# Substitutions in a minibinder against a bacterial selenoprotein

The target is a bacterial selenoprotein, or possibly one domain of it. The site in question spans a helical surface, neighbouring strands and nearby loops. All structures and effects described here are computed rather than measured by experiment.

Target sequence: MKQCSLNDFMEELKPWLDKSHIRSAELSGGDQLTIYFLDGMKNVYQIDDCNEKQIREVVSDLKKKGITVQE

Starting 84-residue minibinder: GSIVTLDFYVVFEDGTTYPASVTFDEDDKNNVRFVTIDVIRNGKPETVKAMVNIEKVGDRYVVTGARFADEDGNIITAKAFLLN

Folding the sequences together gives this model.
Amino acid sequence: MKQCSLNDFMEELKPWLDKSHIRSAELSGGDQLTIYFLDGMKNVYQIDDCNEKQIREVVSDLKKKGITVQE
Amino acid sequence: GSIVTLDFYVVFEDGTTYPASVTFDEDDKNNVRFVTIDVIRNGKPETVKAMVNIEKVGDRYVVTGARFADEDGNIITAKAFLLN
């Protein structure tokens, strides 16, 4: 079972992955995930090795944490 | 693409300062990097995880933001200052 690099990114982001740090997320064009932090910083991550199912699972996990994801 | 290394210092709440560096490919469109820093906190060696944001300003790269946590995921208050 192939794990994509977005999962690694989310694991490294884990200490900050909640509503007390993140305002919202944006999935652009199906291949770019942007994390907008409450303090105005943003992380832009290019997705190049994940299928749509894997990406949807990450989006679902973000929503479970109360983070709005714009598509 | 070209490989870039940025050197910076991390200053913790108690005033202690540690050097750090981040290396990245100029062609990489991601603006965030994760870096580990070995420090002494409360008399004990610890590893700090840093998430740093990088921007190009003119012909230079700068660290525009940084966040820090310990290996257990507890948030650490600190700041990063670019050396160059």

Each round makes one or more substitutions in the parent sequence, meaning the best binder design so far, and compares the variant with it.

## Round 1: F68L

In the F68L variant, the binder's predicted hold on the target is essentially unchanged. Phe68, on binder strand 5, only grazes target Trp16, and leucine does the same. Binder Lys49 gains a hydrogen bond to the backbone of target Glu12, without evident benefit. The parent sequence keeps Phe68.

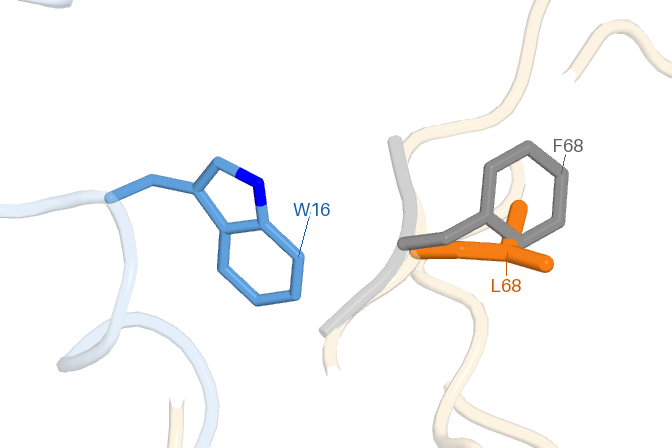
F68L beside target Trp16, with the old side chain in gray, the new one in orange and the target in blue. Only one of the repeated predictions is pictured each time, with dashes for its possible hydrogen bonds; the description keeps to bonds found in a majority of the models.

## Round 2: F34L

The expectation is that F34L strengthens binding. On binder strand 3, Phe34 rests against target Phe9, Glu12 and Leu13, whereas Leu34 meets Asp8, Phe9 and Glu12. Binder Met51 trades target Trp16 and Phe37 for Glu12, and binder Arg67 leaves target Met41. Leucine may fit this helical surface more easily than phenylalanine, although the mixed gains and losses give no clear cause. F34L is carried forward.

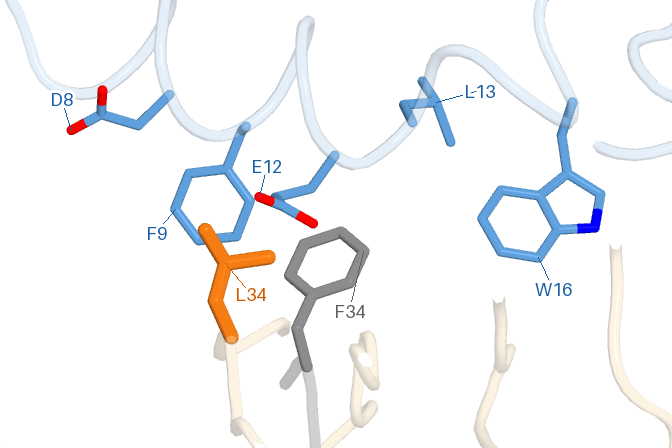
F34L with target Asp8, Phe9, Glu12, Leu13 and Trp16.

## Round 3: I75W

Set against the parent sequence, the I75W variant is predicted to bind far less well. Ile75, in a binder loop, lies against target Pro15 and Trp16, whose rings suit a compact nonpolar partner. With tryptophan, the binder cannot be placed reliably on the target. The indole may be too bulky here, and Ile75 stays.

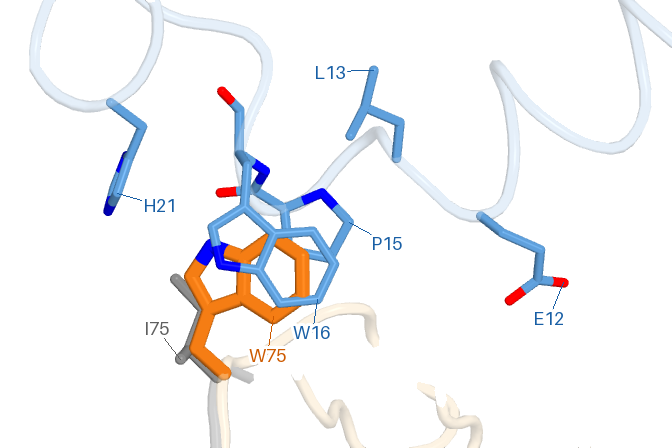
I75W laid onto the parent's pose, with target Glu12, Leu13, Pro15, Trp16 and His21.

## Round 4: L34Y

For L34Y, the computed binding outlook is positive. Binder Leu34 touches target Asp8, Phe9 and Glu12; Tyr34 keeps the Glu12 contact and forms a hydrogen bond to target Tyr45. Binder Met51 also regains target Trp16. A ring with a hydroxyl plausibly suits a surface that mixes aromatic and acidic groups. Tyr34 enters the parent sequence.

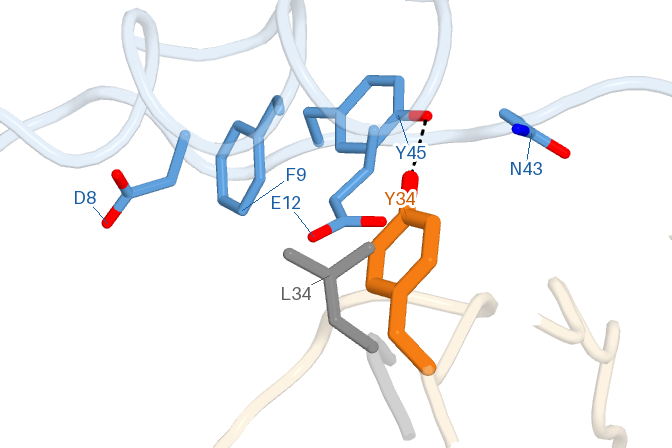
L34Y with target Asp8, Phe9, Glu12, Asn43 and Tyr45.

## Round 5: D25N+N31F

Taken as a pair, D25N+N31F appears to disfavor modelled binding strongly. Position 25, on binder strand 2, has no lasting target contact in either form. Binder loop residue Asn31 lies against target Asn43 and Val44, hydrogen-bonds to the backbone of target Lys42 and Val44, and pairs its own backbone with Val44. Phe31 keeps none of this.

Binder Lys29 and Asn30 also lose their contacts with target Gln46, and new interactions, including a salt bridge from Lys29 to target Asp48, do not compensate. Loss of the Asn31 amide is the likelier cause, though it is not tested alone. Neither substitution is kept.

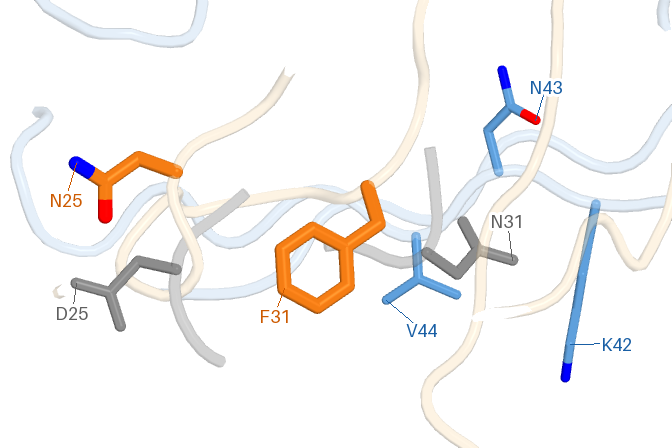
D25N+N31F with target Lys42, Asn43 and Val44.

## Round 6: R33H+Y61W

R33H+Y61W merits a look because it improves predicted binding. Positions 33 and 61, on binder strands 3 and 5, form no persistent target contact before or after, so the contacts do not explain the gain. An effect on the binder's own sheet is possible. Both substitutions are carried forward, their separate contributions unknown.

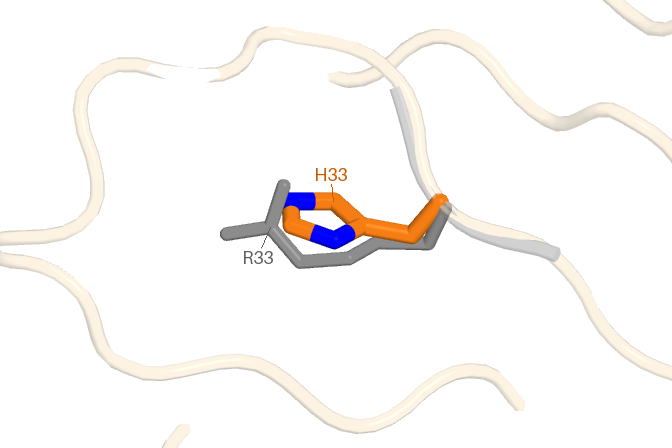
R33H, with no target residue near enough to be drawn.

## Round 7: T36E+N74K+L82Q

In the T36E+N74K+L82Q variant, the binder's computed hold on the target is stronger. These positions lie on binder strand 3, in a loop and on strand 6, respectively, and none engages the target steadily in either form. Binder Met51 gains contact with target Glu12, while binder Tyr34 loses its hydrogen bond to target Tyr45. These shifts offer no clear explanation, and no single substitution can be credited. All three join the parent sequence.

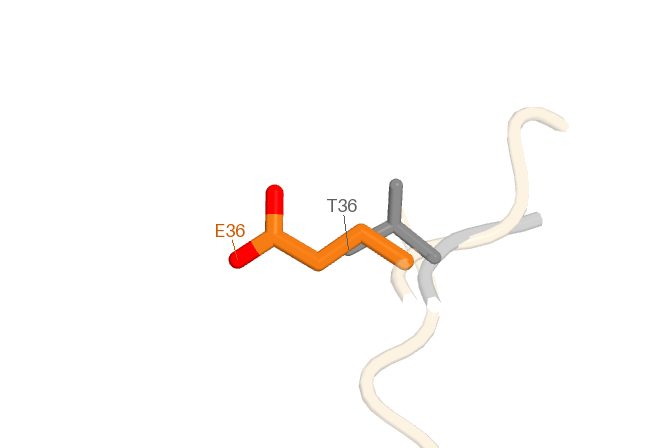
T36E, with no target residue within drawing range.

## Round 8: N30L

The expectation is that N30L weakens binding greatly. Asn30, in a binder loop, touches target Tyr45 and hydrogen-bonds to the backbone of target Gln46. Leucine reaches target Phe9 as well as Tyr45, but its side chain cannot form that bond. Binder Lys29 also loses target Gln46, and binder Asn31 loses its backbone pairing with target Val44. The amide therefore seems to align the loop with the target strand, a role that added nonpolar contact does not fill. Asn30 stays.

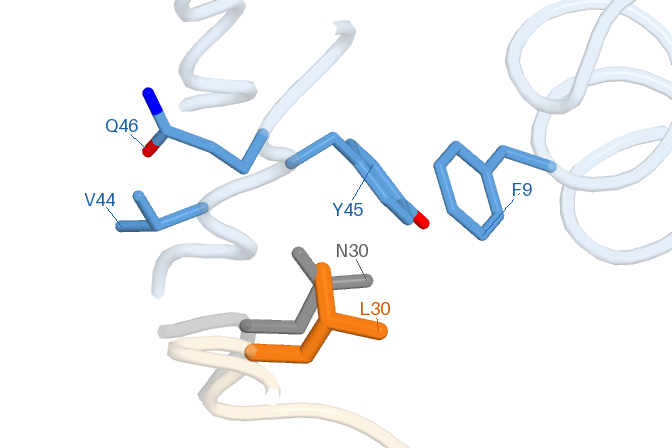
N30L with target Phe9, Val44, Tyr45 and Gln46.

## Round 9: N30Y+N53E+A69L

Set against the parent sequence, the N30Y+N53E+A69L variant shows far inferior predicted binding. Binder Tyr30, like Leu30, touches target Phe9 and Tyr45 without bonding to the Gln46 backbone. On binder strand 4, Asn53 hydrogen-bonds to target Asn43 and the Lys42 backbone, whereas Glu53 retains only the contact with target Met41. Glutamate is longer and lacks the amide's hydrogen-bond donor, which may explain that loss.

On binder strand 5, Leu69 meets target Pro15 and Trp16, as Ala69 does. The whole binder shifts on the target, and the decline cannot be apportioned among the substitutions. None is kept.

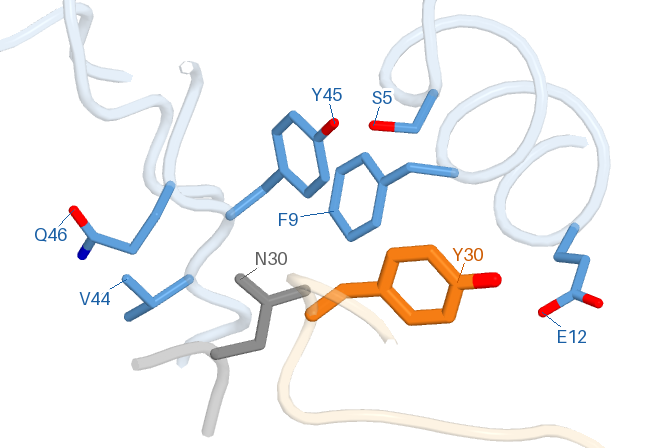
N30Y with target Ser5, Phe9, Glu12, Val44, Tyr45 and Gln46.

## Round 10: I75P

For I75P, the computed binding outlook is strongly negative. Binder Ile75 sits against target Pro15, Trp16 and His21, but the proline variant yields no trustworthy bound arrangement. Proline restricts the backbone and has less reach. Together with I75W, this suggests that the loop needs a particular shape as well as nonpolar character. Ile75 is retained.

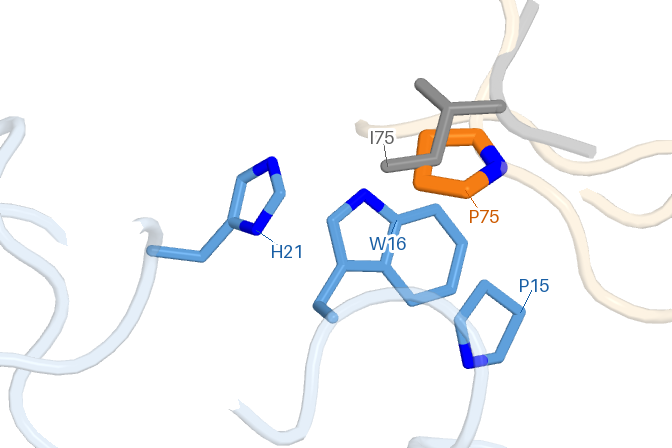
I75P laid onto the parent's pose, with target Pro15, Trp16 and His21.

## Round 11: A69V

Taken on its own, A69V appears to disfavor modelled binding. Both residues contact target Pro15 and Trp16 from binder strand 5, so the added methyl groups find no new partner. Elsewhere, binder Asn30 loses contact with target Tyr45. Alanine may permit a closer approach to the target helix, which would also fit the result for the variant containing Leu69. Ala69 stays.

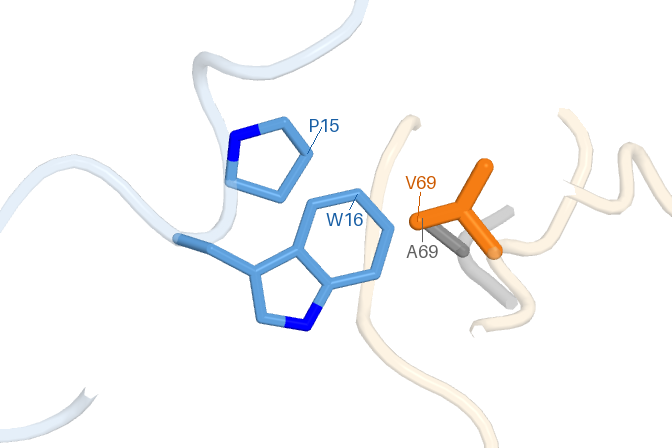
A69V with target Pro15 and Trp16.

## Round 12: Y34F

Y34F merits a look because it impairs predicted binding. Without the hydroxyl, binder residue 34 touches target Phe9 as well as Glu12. Binder Val32 moves from target Tyr45 to Phe9, and binder Met51 from target Glu12 to Phe37.

The parent already lacks the hydrogen bond to target Tyr45, so that bond does not account for tyrosine's advantage here. Since leucine also outperforms phenylalanine, the preference may reflect how each side chain seats its neighbours. Tyr34 is retained.

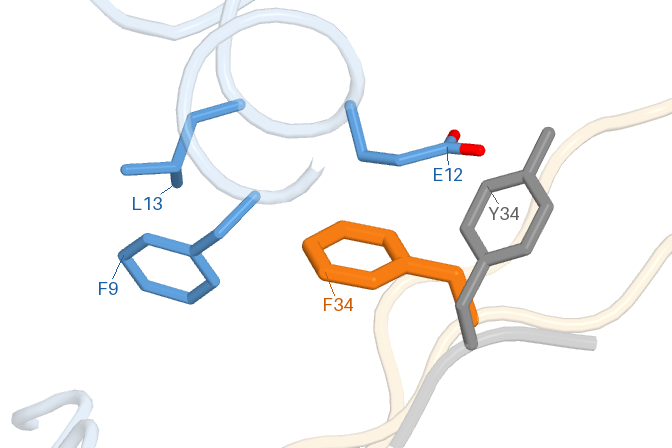
Y34F with target Phe9, Glu12 and Leu13.

## Round 13: V32P

In the V32P variant, the binder's predicted hold on the target is much weaker. On binder strand 3, both valine and proline touch target Asn43 and Tyr45. However, binder Asn31 loses its contact with target Asn43 and its hydrogen bond to the Lys42 backbone, while binder Asn30 exchanges target Tyr45 for Phe9 and Gln46. Proline lacks a backbone NH and fits strands poorly, so it probably distorts the adjoining loop. Val32 stays.

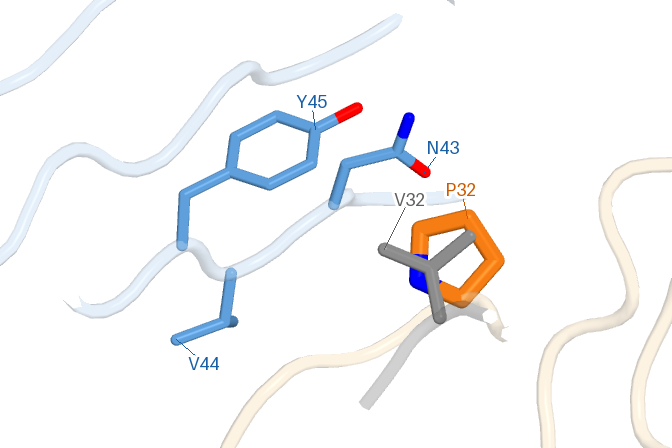
V32P with target Asn43, Val44 and Tyr45.

## Round 14: R67H+I75L

The expectation is that R67H+I75L weakens binding. Arg67, on binder strand 5, lies along target Trp16 and Phe37 and forms a salt bridge with target Asp39. Histidine keeps the aromatic contacts and adds target Met41, but makes a hydrogen bond in place of the salt bridge. Binder Leu75 preserves isoleucine's contacts with target Pro15, Trp16 and His21. The lost charge pairing is a plausible cause, although altered branching at position 75 may contribute. Neither substitution is kept.

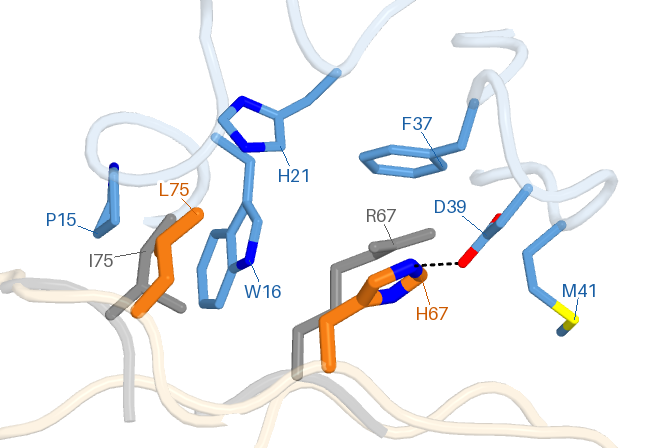
R67H+I75L with target Pro15, Trp16, His21, Phe37, Asp39 and Met41.

## Round 15: E13D

Set against the parent sequence, the E13D variant is practically indistinguishable in predicted binding. The substitution shortens an acidic side chain in a binder loop, and neither form engages the target consistently. Binder Glu13 stays.

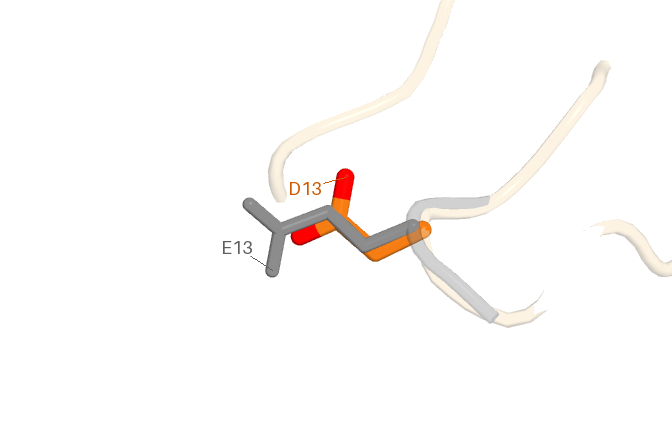
E13D, with no target residue close enough to appear.

## Round 16: R60K

For R60K, the computed binding outlook is roughly neutral. Position 60, on binder strand 5, keeps its positive charge and has no sustained target contact with either side chain. The parent sequence is unchanged.

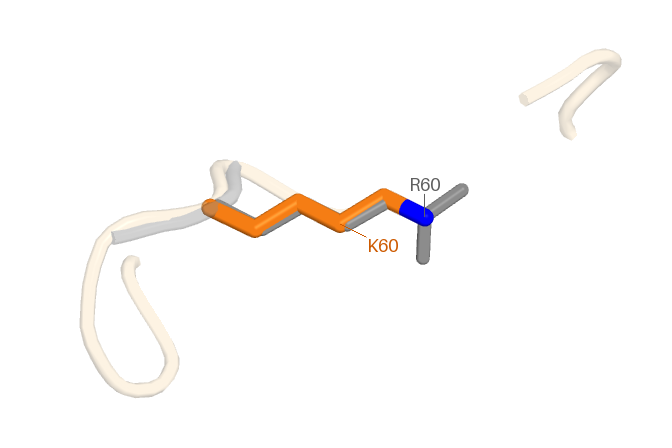
R60K, with no target residue near enough to be shown.

## R33H+F34Y+T36E+Y61W+N74K+L82Q

The best design overall is the round 7 variant. Its predicted binding is far better than that of the starting design, and its interface is modelled with confidence. Among its substituted residues, only Tyr34 contacts the target steadily.

Final sequence: GSIVTLDFYVVFEDGTTYPASVTFDEDDKNNVHYVEIDVIRNGKPETVKAMVNIEKVGDRWVVTGARFADEDGKIITAKAFQLN

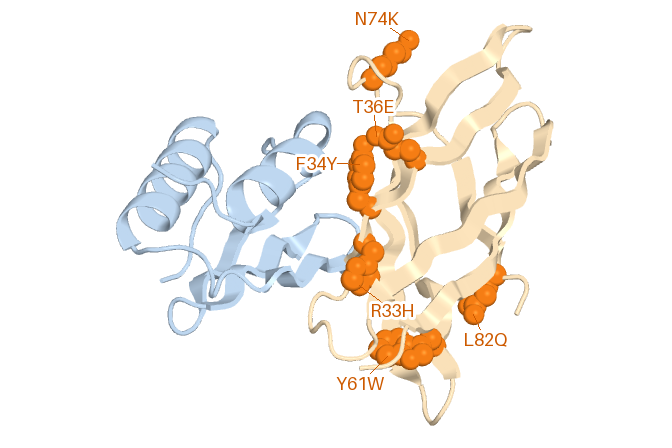
The final complex, with the target in pale blue, the binder in pale orange and side chains that differ from the start as orange spheres.

Along the target strand from Lys42 to Gln46, the predictions favor short hydrogen-bonding amides at binder positions 30, 31 and 53, supported by the strand-compatible Val32. Against the target's helical surface, they favor binder Tyr34 over leucine or phenylalanine, a small Ala69 and a branched, nonpolar Ile75. Binder Met51, which is not varied, adds nonpolar contact, and binder Arg67 supplies a positive charge opposite target Asp39.

The predictions argue against proline at binder positions 32 and 75, tryptophan at 75, added bulk at 69 and leucine at 30. Evidence from combined substitutions also cautions against giving up the amides at 31 and 53 or the charge at 67.